The target is subunit D of a V-type ATP synthase from Chloroflexota, part of the enzyme's central stalk. Its site is a long, mostly helical surface, with nonpolar side chains along the middle and charged ones around the edges.

Target sequence: MARLKLSPTRSNLLMVRQRLKLAKEGFRLLDRKRDVLIMEIMQLISSAEGIQTRVERRFEQAYDSVQFARASMGTEQVRRIALSRTDQVDVQITPRSVMGVVVPDVRYSAPERRLRYGLGDTNVTLDQVQQEWTSVLSMMGELSEAVTTVWRLAVELKRTQRRVNALENVYIPAYEETVAYIEAAMEESEREELFRMKRAKAGREKPGIWEDLD

The starting design is a three-helix minibinder of 66 residues: GDIAVAKELLRRASNADDTDPDEKLQALIEEVAELLHKYGAPFGITKEEAYEIVKRMVEKAENPNN

Modelled complex:
């Protein structure tokens, strides 16, 4: 990495040392942020797996009742009921922060439970269709939130990785090389000054007998 | 399914070359919409309707102030 082109002065040495210190501190913070982001993403992926499993199980349990409703009231009626509920699902969106990334916290309110227990008429079939479709919509909403959150965290993870790489491979090495250069140049200058002083103090090798009296 | 989409997002986030975020979001919408259509087909929901439902859900999640 190319060092900074700075004159080898004590002022510049102190400045670059401070920048190096801050860069190393920033690297540690970003490295930790990266680890947390990965962990949060993995937890959301696990949550999404659970949602998918729930949807599959619920669909398997509901399949026969939905097919019975289609046979009883026709596909178009079942479709109208499902589509009317799509607009009635309550979406609650609350912002939350994960390592500085604002993500939605979306909650779908399930419509009221089957309260009056169907007793042998078309109202039971209608309630079953509504309940099953609402359950599907609720779980798909949770899944959409998880996927969107994973997406936002993934973008931030990539941004964080770029910053970590820049600090580790560009900025910190450049500052370290610059410190080493300034230290070496200042040390050489001090050595040259001491050598000049020793030569002046030691005088000539040739004897000058009268030099001590005067 | 859907888990494959989430796992792919993690892999893509780990790669340094993530140059088209909008295309990746569209792929996610399509995957979730396919799942919704799979479960919505017995209710008579078309593939196009499932896609629009998921698209709205994702757009609301991205834009929580709406």
């Amino acid at each position: 990495m190319a060092r900074l082109k700075l004159s080898p002065t004590r002022s510049n040495l102190l400045m670059v040392r401070q920048r190096l210190k801050l860069a190393k501190e920033g690297f540690r913070l970003l490295d930790r942020k990266r680890d947390v982001l990965i962990m949060e993403i993995m937890q959301l992926i696990s949550s999404a797996e659970g949602i998918q499993t729930r949807v599959e199980r619920r669909f398997e349990q509901a399949y026969d009742s939905v097919q019975f409703a289609r046979a009883s009231m026709g596909t178009e009626q079942v479709r109208r009921i499902a589509l009317s509920r799509t607009d009635q699902v309550d979406v609650q969106i609350t912002p939350r922060s994960v390592m500085g990334v604002v993500v939605p916290d979306v909650r779908y309110s399930a419509p009221e439970r089957r309260l009056r227990y169907g007793l042998g008429d078309t109202n039971v079939t209608l309630d079953q269709v509504q309940q099953e479709w609402t359950s599907v919509l609720s779980m798909m909403g949770e899944l959409s939130e998880a996927v969107t959150t994973v997406w936002r965290l993934a973008v931030e993870l990539k941004r964080t990785q770029r910053r970590v790489n820049a600090l580790e491979n560009v900025y910190i090495p450049a500052y370290e090389e610059t410190v080493a250069y300034i230290e070496a140049a200042m040390e050489e200058s001090e050595r040259e000054e001491l050598f000049r002083m020793k030569r002046a103090k030691a005088g000539r090798e040739k004897p000058g007998i009268w030099e001590d009296l005067d | 399914g859907d888990i494959a989409v989430a796992k792919e997002l993690l892999r893509r986030a780990s790669n340094a070359d993530d140059t088209d975020p909008d295309e990746k979001l569209q792929a996610l919408i399509e995957e979730v919409a396919e799942l919704l259509h799979k479960y919505g087909a017995p209710f008579g929901i078309t593939k196009e309707e499932a896609y629009e439902i998921v698209k709205r859900m994702v757009e609301k999640a991205e834009n929580p102030n709406n």

All structures and binding effects here are model predictions, and experiments might show otherwise. Each design is made from the template, the best design up to that point, and substitutions are always in the binder.

## Design 1: I3N, S14T, L35E, F43Y

Grafting I3N, S14T, L35E and F43Y onto the starting design greatly loosens its predicted grip. The variant cannot be placed reliably on the target, so its contacts are unknown. L35E may put a charge too near the target's nonpolar M140 and L143, but no single substitution can be blamed.

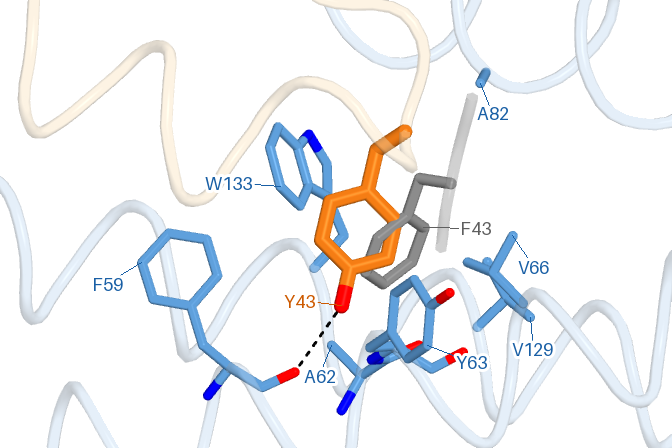
F43Y near target F59, Y63, V66 and W133, with the old side chain gray, the new one orange and target residues blue. In every panel, a dashed line is a polar contact in that particular model; the text goes by what most predictions agree on, which may be fewer bonds.

## Design 2: S14K

The S14K variant is predicted to perform far better than the template. On helix 1, serine only grazes target Q161, whereas lysine lies against target I38, probably because its long carbon chain reaches farther. Binder I3, K7 and A13 gain packing contacts, while A6, L9 and K24 lose some. S14K enters the template.

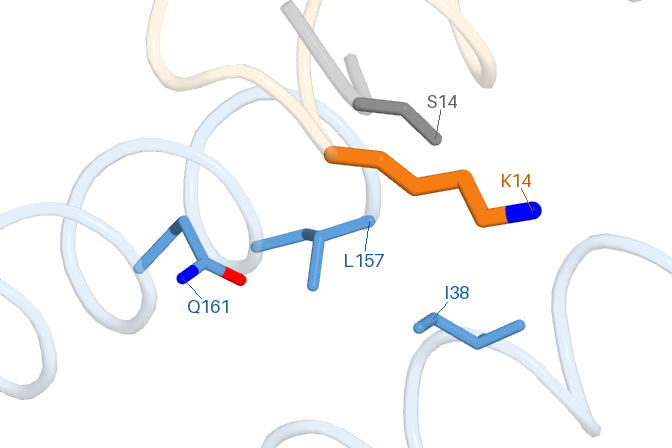
S14K with target I38, L157 and Q161.

## Design 3: V32L

The computed effect of V32L on binding is neutral. Valine on helix 2 rests against target V147, and leucine extends this to L143 and S144. Binder M57 loses its own contact with target S144, which may cancel the gain. The template keeps valine.

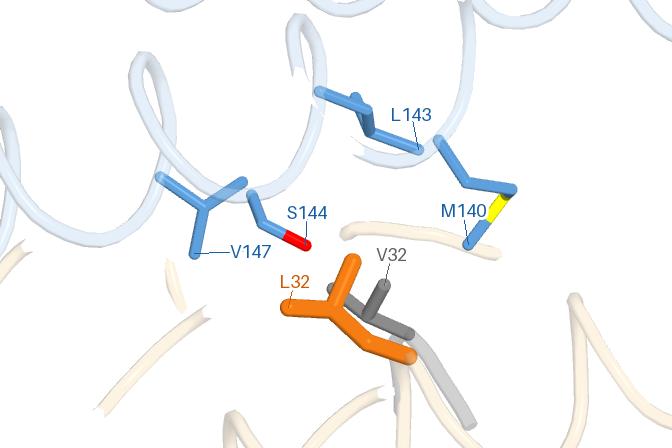
V32L with target M140, L143, S144 and V147.

## Design 4: I3E

With I3E, the binder is expected to grip much worse. Isoleucine on helix 1 sits against target A48, while glutamate only brushes target Q52. Farther along, binder A13 loses target A154, L157 and K158. Repulsion from the target's nearby E49 may shift the helix.

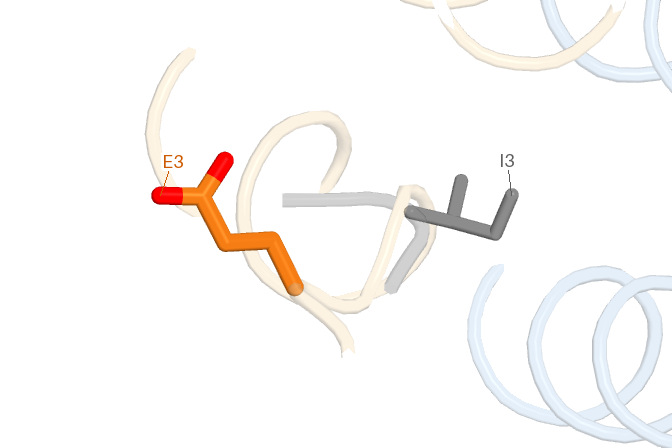
I3E, with the old binder laid onto the new pose and no target residue close enough to draw.

## Design 5: L10I

Introducing L10I sharply loosens the predicted grip. Leucine on helix 1 nestles against target I41 and I45, and the variant has no dependable pose. The two side chains are equally large and both nonpolar, so isoleucine's branch near the backbone probably suits this spot, or the helix, poorly.

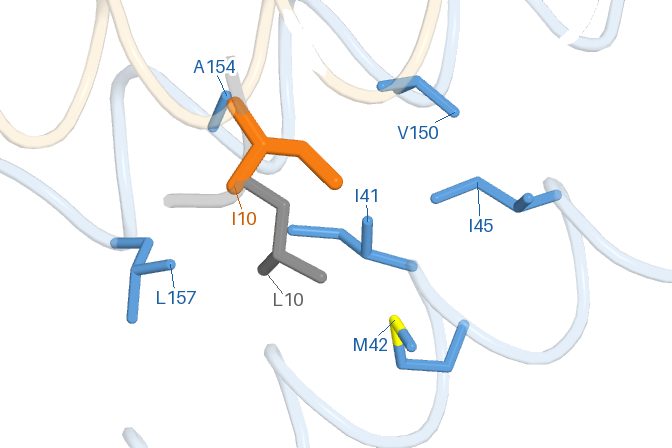
L10I with target I41, M42, I45, V150, A154 and L157.

## Design 6: K24E

In the model, the K24E variant performs better than the template. Lysine on helix 2 has no lasting partner, but glutamate forms a salt bridge with target K158, plausibly turning repulsion into attraction. Binder T19 gains a hydrogen bond to that same lysine, and the backbone bond of binder D17 moves from target K158 to R162. K24E is carried forward.

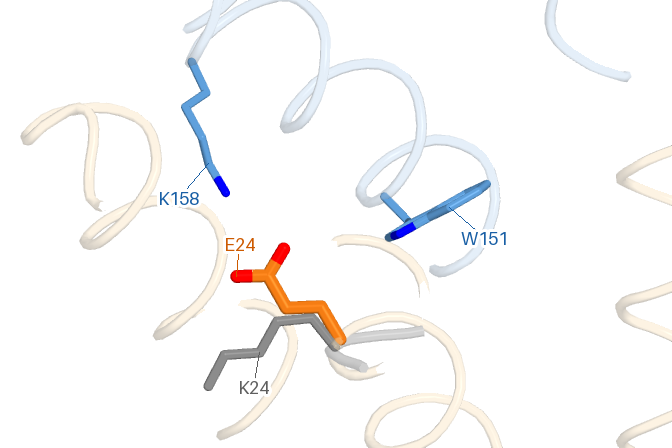
K24E with target W151 and K158.

## Design 7: V32L

Judged against the updated template, the predicted effect of V32L is again neutral. Leucine adds target S144 to valine's contacts with L143 and V147, and binder K38 gains a salt bridge with target E56. The extra contacts bring no clear benefit, and valine stays.

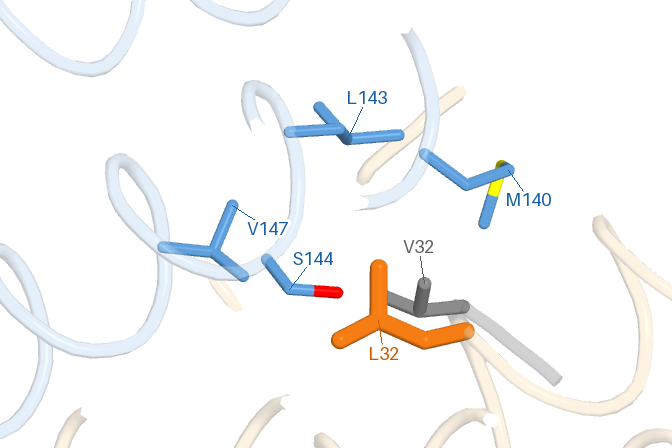
V32L beside target M140, L143, S144 and V147.

## Design 8: D2V, L9I, V32L, F43Y

With D2V, L9I, V32L and F43Y, the binder is predicted to grip better. On helix 1, position 2 trades hydrogen bonds to target Q52 for nonpolar contact with V147, while position 9 leaves target W151 and only skims A154. On helix 2, L32 adds target S144. Y43 keeps phenylalanine's pocket among target V66, V78, A82, V129 and W133, but loses E132 and a backbone bond to R79. Binder K38 and Y39 gain polar contacts with target E56.

All four substitutions enter the template. V32L alone is neutral, so the gain presumably comes from the others or from the combination.

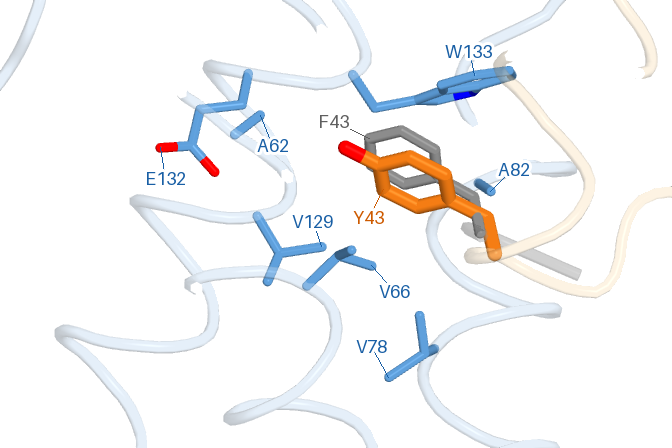
F43Y with target V66, V78, A82, V129, E132 and W133.

## Design 9: Y39L

Grafting Y39L onto the template leaves its modelled grip essentially unchanged. Leucine on helix 2 retains target V55, F59, V136 and M140 but gives up tyrosine's contact and hydrogen bond with E56. Nonpolar packing therefore seems to be this position's main job. Tyrosine stays.

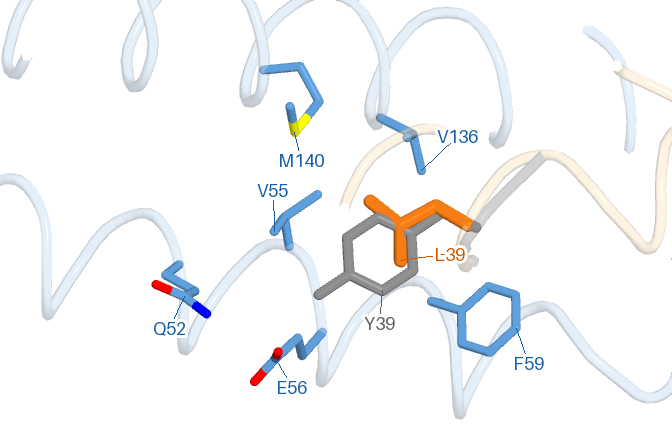
Y39L with target V55, E56, F59, V136 and M140.

## Design 10: P21D

The P21D variant is computed to perform on par with the template. At the start of helix 2, aspartate preserves proline's packing and backbone hydrogen bond with target W151, adding contact with V155 and a salt bridge to K158. These contacts do not explain the lack of improvement. Proline is retained.

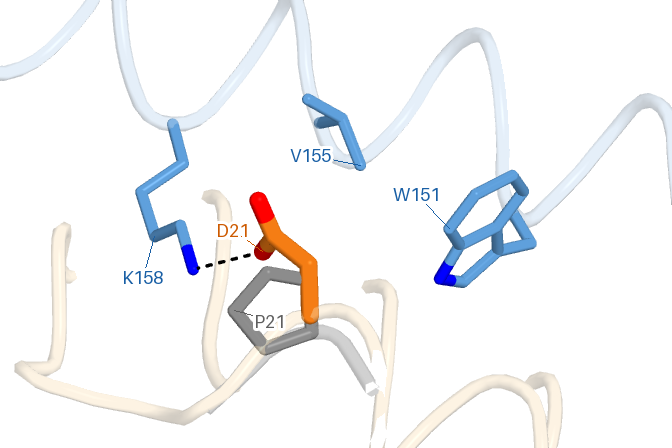
P21D with target W151, V155 and K158.

## Design 11: A13Q, P42M, T46W, V58Y

The predicted effect of A13Q, P42M, T46W and V58Y is a large reduction in binding, and no trustworthy pose emerges. In the template, A13 fits against target A154, L157 and K158, and P42 against target F59, Y63 and V66. Binder T46 and V58 hardly reach the target. Every substitution adds bulk, so crowding is plausible, though its source cannot be singled out.

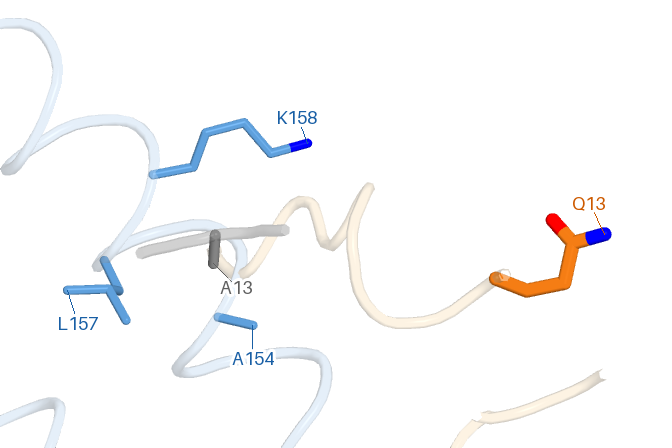
A13Q, with the variant laid onto the earlier design's pose, beside target A154, L157 and K158.

## Design 12: I3H

With I3H, the binder is expected to grip about the same. Histidine gives up target A48 and hydrogen-bonds to target E49, which loses its salt bridge with binder K7. This suggests that I3E suffers more from its charge than from lost packing. The template keeps isoleucine.

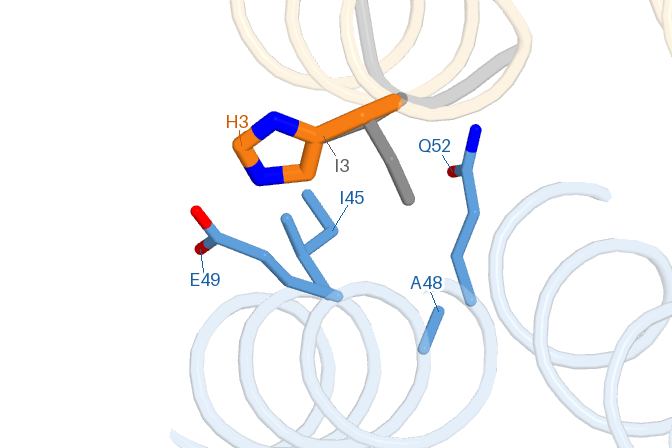
I3H with target I45, A48, E49 and Q52.

## Design 13: L32V

Restoring valine through L32V leaves the predicted grip about where it was. Leucine's packing against target L143, S144 and V147 gives way to glancing contacts. Binder V2 loses target V147, while helix 3 gains some contacts that may compensate. Either side chain appears adequate, and leucine stays.

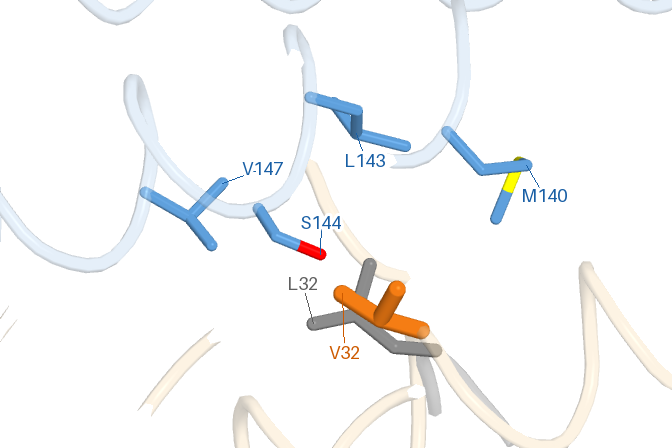
L32V with target M140, L143, S144 and V147.

## Design 14: Y43W

The Y43W variant is modelled as performing level with the template. Tryptophan holds tyrosine's contacts and adds target F59, E132 and a backbone hydrogen bond with R79. The pocket apparently accepts a larger ring without rewarding it, and tyrosine remains.

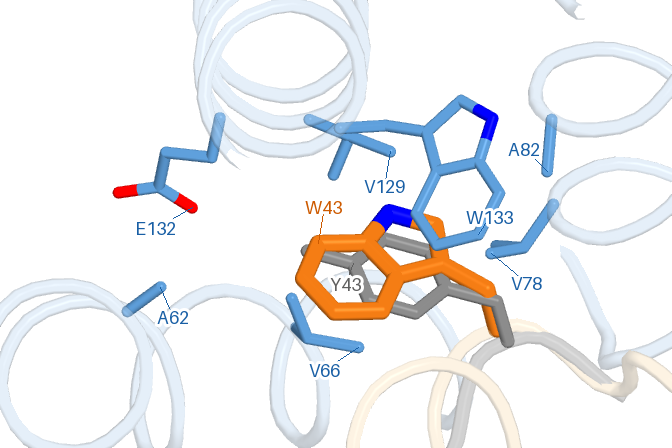
Y43W with target V66, V78, A82, V129, E132 and W133.

## Design 15: D18Y

The expected effect of D18Y on binding is neutral. In the loop after helix 1, aspartate forms a salt bridge with target R162, which tyrosine scarcely meets. Binder D17 also loses its bond to that arginine. These contacts may be worth little because water competes for them. The template is unchanged.

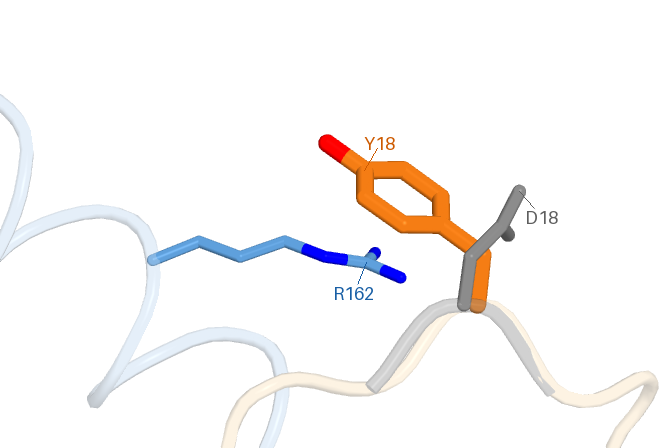
D18Y with target R162.

## Design 16: L25S, Y39F, Y43E, A61S

With L25S, Y39F, Y43E and A61S, the binder is predicted to grip worse. S25 still meets target W151, and F39 loses target M140 and the hydrogen bond to E56. On helix 3, S61 exchanges target E145 and T148 for P104. E43 retains only target W133 from the pocket that tyrosine fills, and binder G44 and I45 lose contacts too. A charge in that nonpolar pocket is a likely cause, though Y43E is not tested alone.

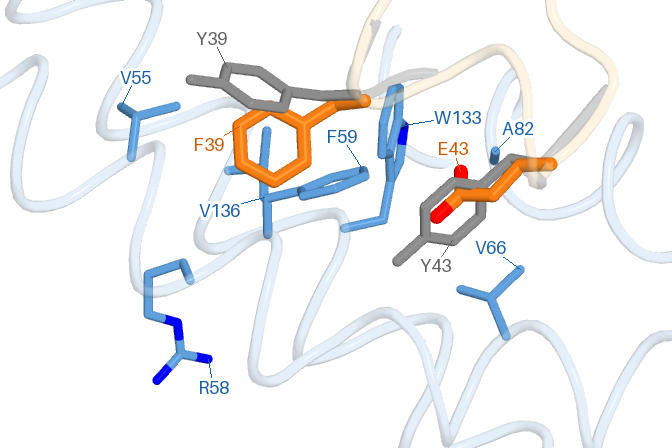
Y39F and Y43E with target V55, F59, V66, A82, W133 and V136.

## Design 17: I3V

Grafting I3V onto the template leaves its computed grip much the same. Valine meets target A48 and E49 just as isoleucine does, so the extra carbon seems dispensable. The substitution is not carried forward.

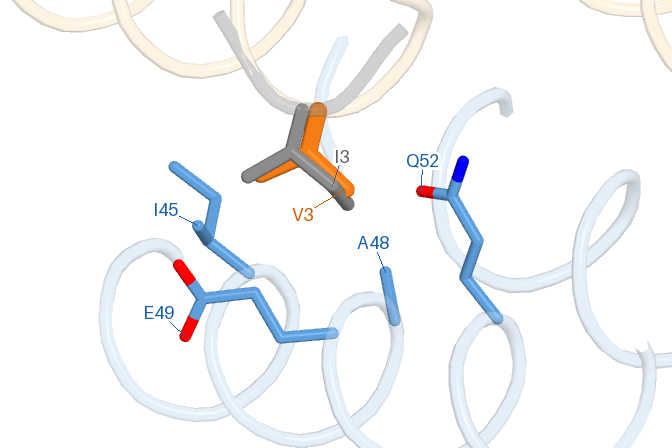
I3V with target I45, A48, E49 and Q52.

## The resulting binder

The best design overall is design 8, which carries D2V, L9I, S14K, K24E, V32L and F43Y. It is predicted to bind far better than the start, with a confidently modelled interface.

Final sequence: GVIAVAKEILRRAKNADDTDPDEELQALIEELAELLHKYGAPYGITKEEAYEIVKRMVEKAENPNN

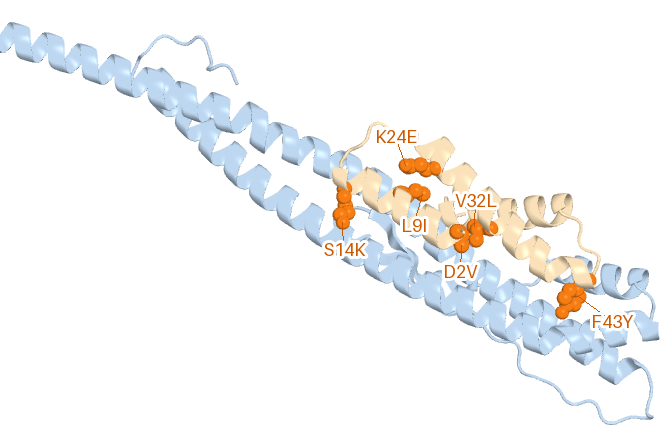
The whole final complex, with the target pale blue, the binder pale orange and side chains that differ from the start as orange spheres.

## What the target wants

On helix 1, the predictions favor leucine at 10 against target I41 and I45, and lysine at 14 reaching target I38. A small residue at 13 probably suits its close fit. Position 3 accepts isoleucine, valine or histidine.

On helix 2, they favor glutamate at 24 opposite target K158, a sizeable nonpolar side chain at 39, and an aromatic ring at 43 in the pocket by target W133. Valine and leucine both serve at 32, and extra contacts at 21 or 43 bring no predicted gain. Binder L25, L28, I45 and M57 extend the nonpolar interface, though none is varied alone.

The predictions argue against glutamate at 3 and isoleucine at 10. Less certainly, since the evidence comes from combined substitutions, they also disfavor acidic residues at 35 or 43 and added bulk at 13 or 42.